Scientist: The binder covers a mostly helical, largely hydrophobic surface on a Clostridium peptide maturation system acyl carrier-related protein.

The target sequence is: MEAILEKTLDKQQVLDKLSEVIERRFNFSVKEISPSWENELILGSKFGFTPRELIYLFFEVQKEFNLRIPQEHILDGSFKTLAGIADSILQVYESEN

The starting binder, a 68-residue minibinder, is: SKMTFEEVLEMLDKLIEAVENGEISADEGEKILEKIIKKGKKSLKNDEEGKEKLKVAYLLVLTAIYNQ

Structure prediction before any mutation:
């Protein structure tokens, strides 16, 4: 039983893990595409993911963070950028704790 | 003929490219998306994991069509 007082997972920690997952699973160095890589459109020209890769990323996020992303977070456009994905992860994490 | 999930993904990639290039409108893209997903659902009717993936794919592509 884990009784550590962990207040919240912060957004930068989530973003760092997302960039690590993307580099490991998609062989893509996301932090090098732009100074504001977290706000680049995933389907945009700099990021360059295809819809297939975005769909795989969705499931990889659920696996790597051990959570389920509600469909509302897809519909609100959270999965357009890594910053939006990080917000979605934080919201789910906080609602489950 | 039956479509695999990978064939659905290939069609979705082409659909987004066509919308982004201005070859079709967002409204036309949404209608084509619905046809692709409907055909995929029929082909994967006995594959619950595949049907869940189709639902996620539908939602992700739909939001991509209408927004950047």

Colleague: Its first and third helices face that surface. All structures and binding outcomes here are a model's predictions, not measurements.

Scientist: How does the binder fare with E6Q/E52D, in helices 1 and 3?

Colleague: It scores far below the start. Q6 keeps the hydrogen bond to target Y56, but the shorter D52 loses the salt bridge to target R68. That loss may matter, though the substitutions aren't separated.

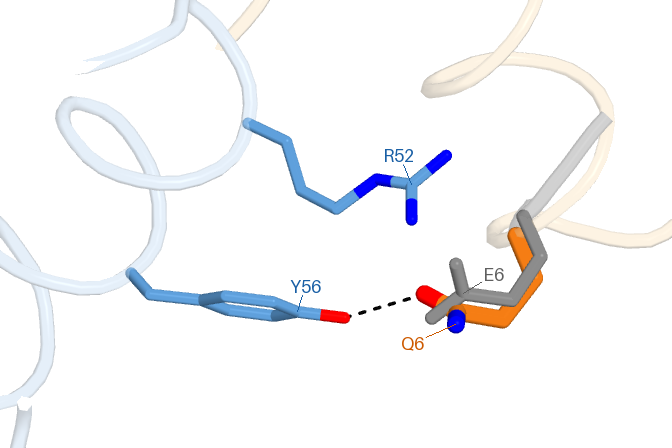
E6Q beside target R52 and Y56, with the old side chain gray, the new one orange and target residues blue. Only one of the repeated predictions is pictured each time, with dashes for its possible hydrogen bonds; a bond that most other predictions lack is treated as absent in the text.

Scientist: What about E6P/L60Q?

Colleague: This design falls far below the start, and the model cannot place it reliably. L60, in helix 3, normally nestles among target L54, I55, F58, I74 and F79. Glutamine probably suits that greasy patch poorly, while proline cannot make E6's hydrogen bond.

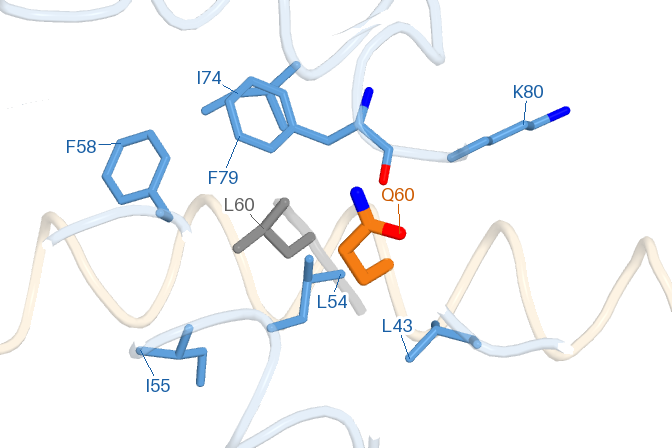
L60Q with target L43, L54, I55, F58, I74, F79 and K80.

Scientist: And D13R/E52S?

Colleague: Far below the start. D13, in helix 1, forms a salt bridge with target R52 and a hydrogen bond to its backbone. Arginine reverses the charge and merely rests against target P51. S52 also gives up the bridge to target R68.

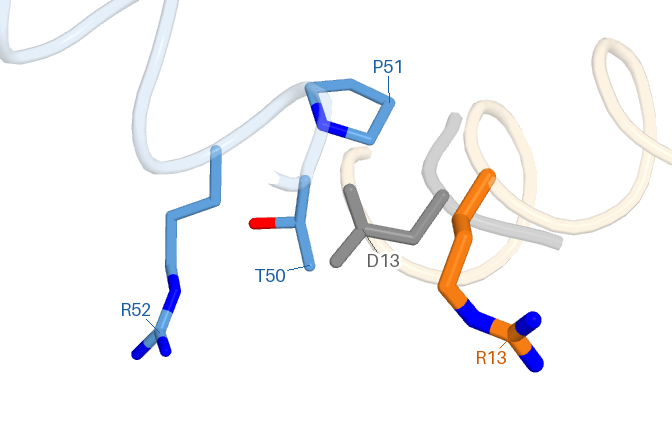
D13R with target T50, P51 and R52.

Scientist: Suppose we take L9W/A57V, one in each contact helix.

Colleague: The score drops far below the start's, and the binding position becomes uncertain. L9 lies against target R52 and Y56, and A57 against target I55. Both replacements are bulkier, so crowding is plausible at either site.

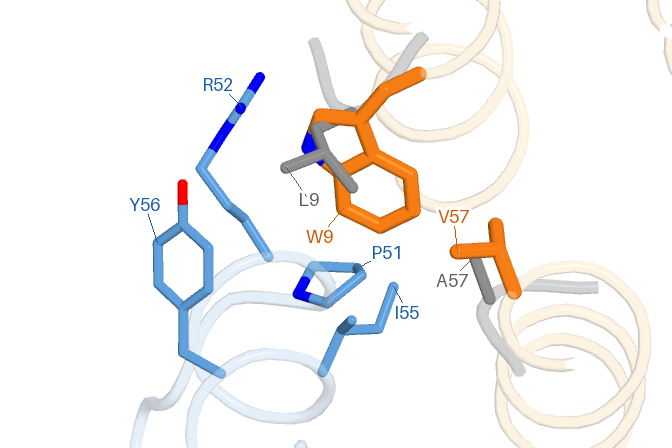
L9W/A57V with target P51, R52, I55 and Y56.

Scientist: What does E52T do alone?

Colleague: It scores below the start. Threonine is short and neutral, and the salt bridge to target R68 disappears, suggesting that the charge pair helps this design.

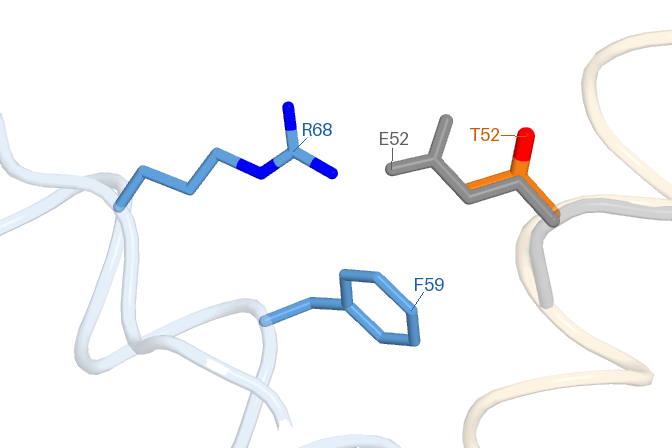
E52T with target F59 and R68.

Scientist: How about E6V/Q68M, the second at the binder's tail?

Colleague: That comes in below the start. Valine loses the hydrogen bond to target Y56 and only grazes target R52. Neither Q68 nor M68 contacts the target consistently, so position 6 is the likelier cause.

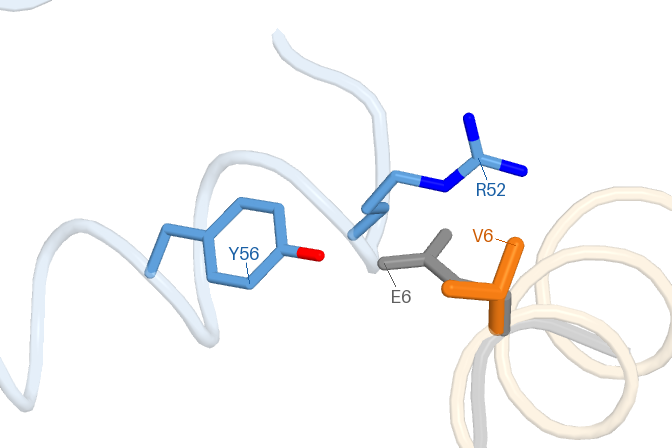
E6V with target R52 and Y56.

Scientist: And I16E/K55E, in helices 1 and 3?

Colleague: This design scores above the start and becomes the current lead. E16 meets target P51 as isoleucine did, E55 only brushes target Q71 where lysine lay against it, and binder L59 loses touch with target L75. These contacts don't explain the gain.

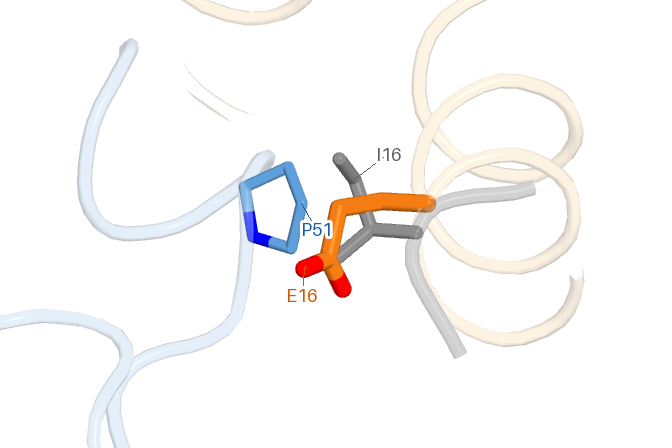
I16E with target P51.

Scientist: What happens when D13Q is added?

Colleague: It lands far below the current lead. Neutral glutamine sits against target T50, giving up both bonds to target R52. Binder E6 picks up a salt bridge to that arginine, apparently without compensating.

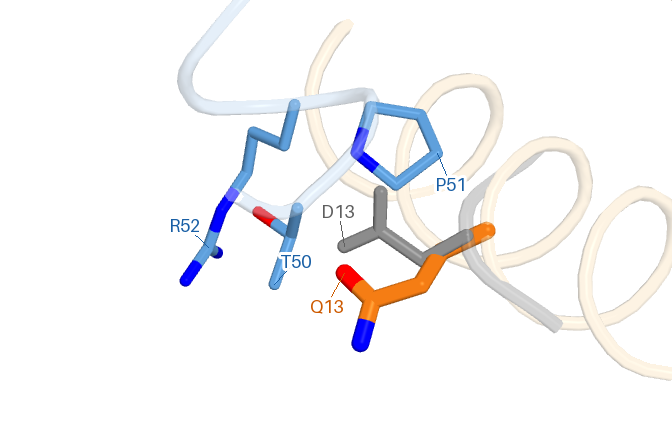
D13Q with target T50, P51 and R52.

Scientist: And A57D?

Colleague: Far below the current lead, with no dependable placement. Alanine's methyl group touches target I55, and pressing a charged carboxylate against that hydrophobic side chain is probably costly.

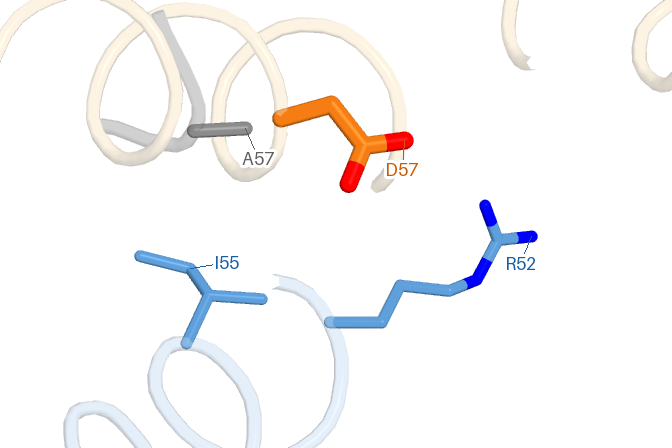
A57D with target R52 and I55.

Scientist: Where does D13Y/E16S come out?

Colleague: It scores far below the current lead. S16 still meets target P51, but Y13 leans on target T50 and abandons the bonds to target R52. This fits a need for aspartate at 13, although serine could contribute.

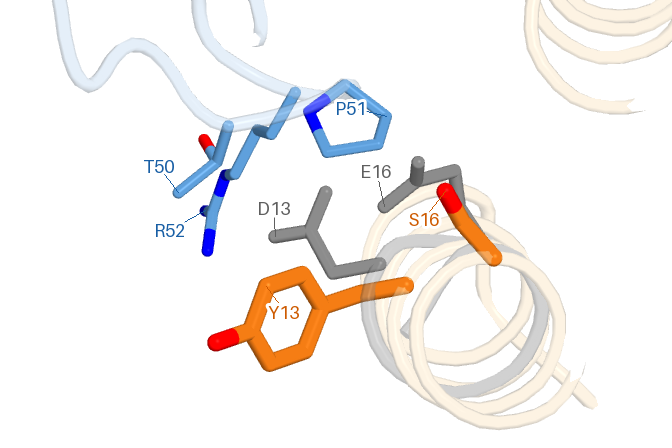
D13Y/E16S with target T50, P51 and R52.

Scientist: What about L59F, in helix 3?

Colleague: The design ends up far below the current lead. Phenylalanine keeps leucine's contacts with target Q71 and I74 and adds target L75. The ring may fit awkwardly, but the contacts alone don't account for the drop.

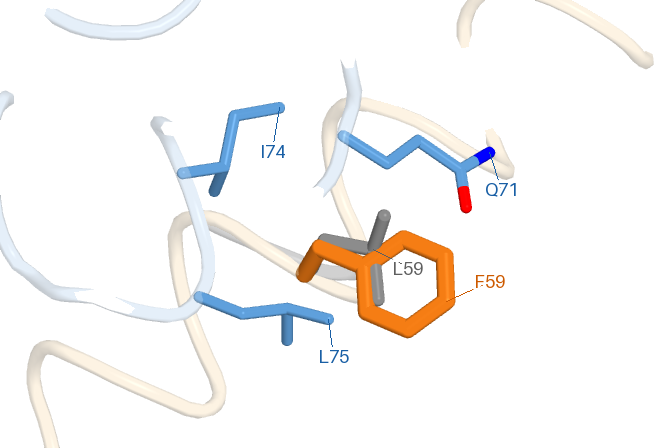
L59F with target Q71, I74 and L75.

Scientist: And D13Q/N67D, the second in the terminal loop?

Colleague: It scores below the current lead. Q13 again trades target R52 for T50, while D67 replaces a hydrogen bond to target K80 with a salt bridge. Binder E10 now pairs with target R52, and binder L59 regains target L75. The drop is smaller than with D13Q alone, so N67D seems to offset some of it.

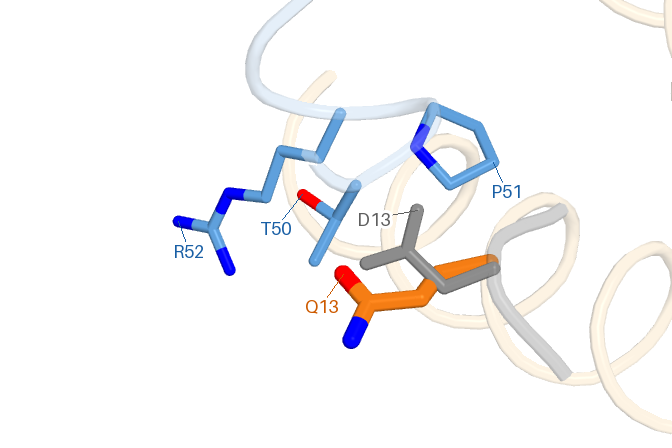
D13Q with target T50, P51 and R52.

Scientist: How does E6K do?

Colleague: Below the current lead. Lysine loses the hydrogen bond to target Y56 and finds no lasting partner. Its positive charge may also be unwelcome near target R52.

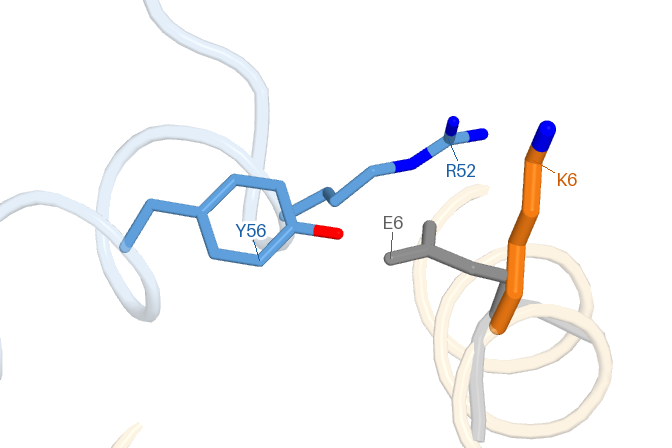
E6K with target R52 and Y56.

Scientist: And V56P, within helix 3?

Colleague: It scores above the current lead and takes its place. Like valine, proline rests against target F58 and F59. Its ring may fit those aromatics well or adjust the helix, but the unchanged contacts leave the reason open.

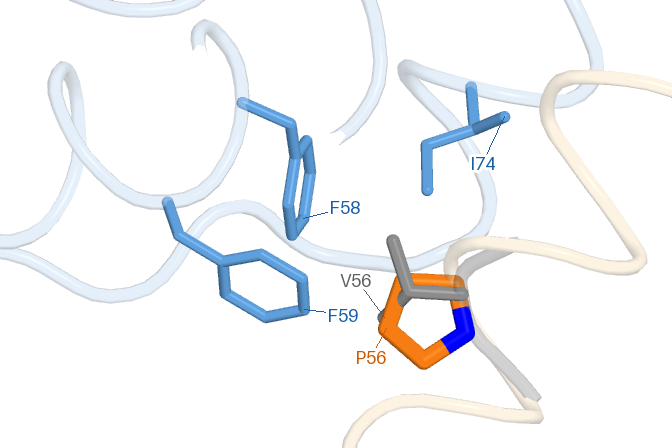
V56P with target F58, F59 and I74.

Scientist: What does L9K do?

Colleague: It falls far below the current lead, and the model is unsure where it binds. L9 by now touches target R52, I55 and Y56. Lysine would put a positive charge in a largely nonpolar spot beside an arginine, probably a poor match.

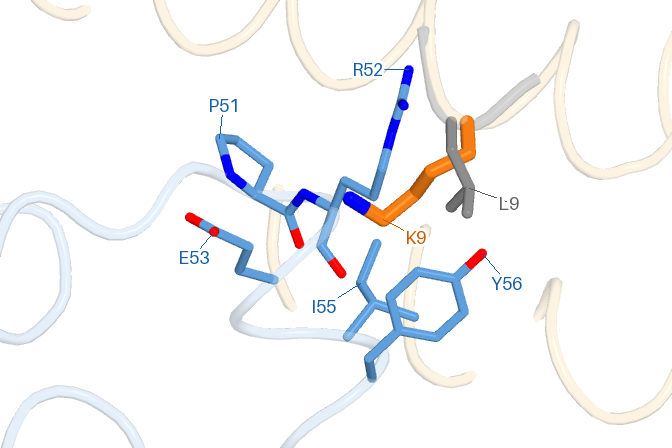
L9K, laid onto the earlier design's pose, with target P51, R52, E53, I55 and Y56.

Scientist: How about E20K/T63V, in helices 1 and 3?

Colleague: This one scores above the current lead and is carried forward. E20 had no regular partner, whereas K20 hydrogen bonds to the backbone of target L43. V63 swaps threonine's hydroxyl for a methyl, keeping target L75 and adding target I74. Either substitution could supply the gain.

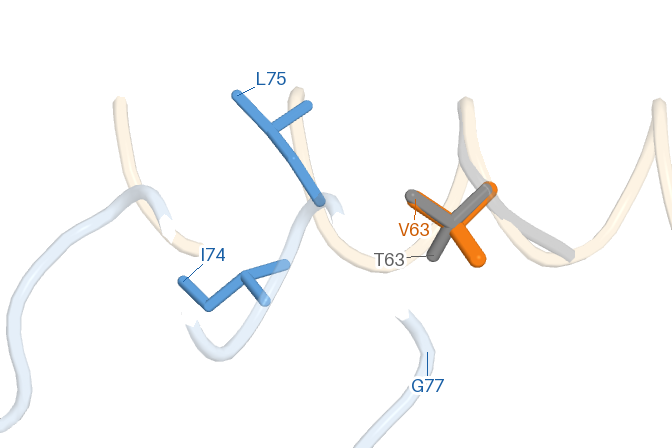
T63V with target I74, L75 and G77.

Scientist: And E10A/A57D?

Colleague: Far below the current lead, with no trustworthy pose. E10, in helix 1, only skims target R52, while A57 touches target I55. A57D alone had the same effect on an earlier lead, making it the likely cause.

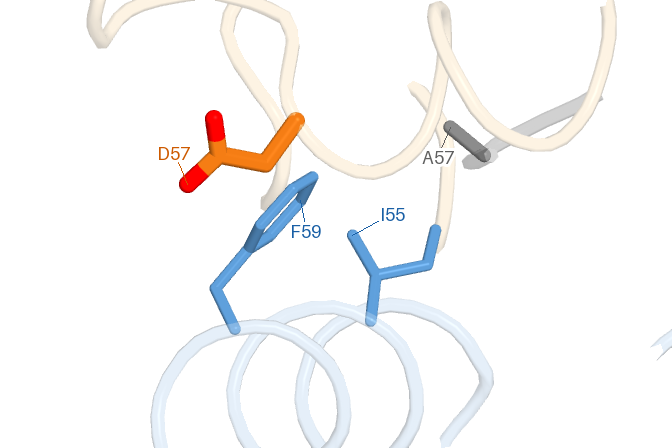
A57D, laid onto the earlier design's pose, with target I55 and F59.

Scientist: What about D13Q/N67K?

Colleague: The score is below the current lead's. Q13 hydrogen bonds to target T50 and touches target P51, but loses target R52. Where N67 rested against target K80, K67 bonds to it through its own backbone, and also to the backbone of target L75. The new bonds apparently cannot replace aspartate's.

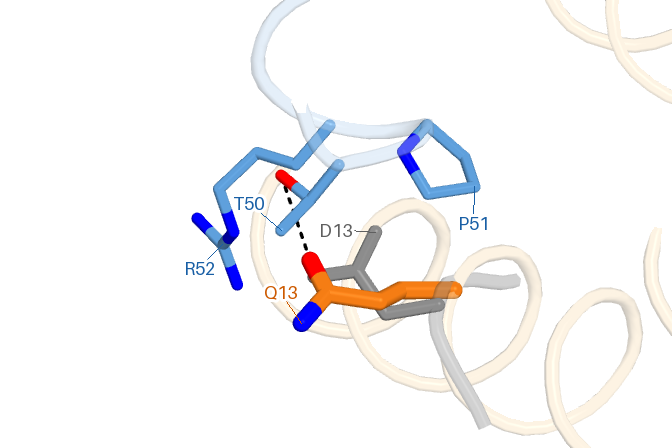
D13Q with target T50, P51 and R52.

Scientist: Which design is best overall?

Colleague: The one carrying I16E/E20K/K55E/V56P/T63V. It scores far above the start, with a confidently predicted interface.

Its sequence is: SKMTFEEVLEMLDKLEEAVKNGEISADEGEKILEKIIKKGKKSLKNDEEGKEKLEPAYLLVLVAIYNQ

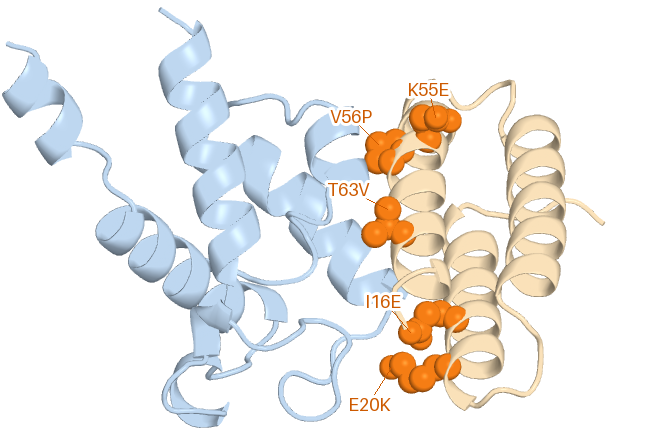
The final complex, with the target pale blue, the binder pale orange and side chains that differ from the start as orange spheres.

Scientist: So what does this target want from a binder?

Colleague: The predictions favor a nonpolar, closely fitted helix 3. That means leucine at 60 in the patch around target I55 and F58, small alanine at 57, proline over valine at 56, and leucine over phenylalanine at 59. Valine at 63 accompanies a gain, as do glutamates at 16 and 55 and lysine at 20, though none is tested alone.

On helix 1, they favor aspartate at 13 for target R52, leucine at 9, and glutamate at 6 for target Y56. Binder E52 is worth keeping on the early evidence, although its bridge to target R68 is absent from the final interface.

They argue against charge at 9 or 57, lysine at 6 and replacing D13. More tentatively, they disfavor a polar residue at 60 and extra bulk at 9 or 57. Added contacts alone do not ensure better predicted binding.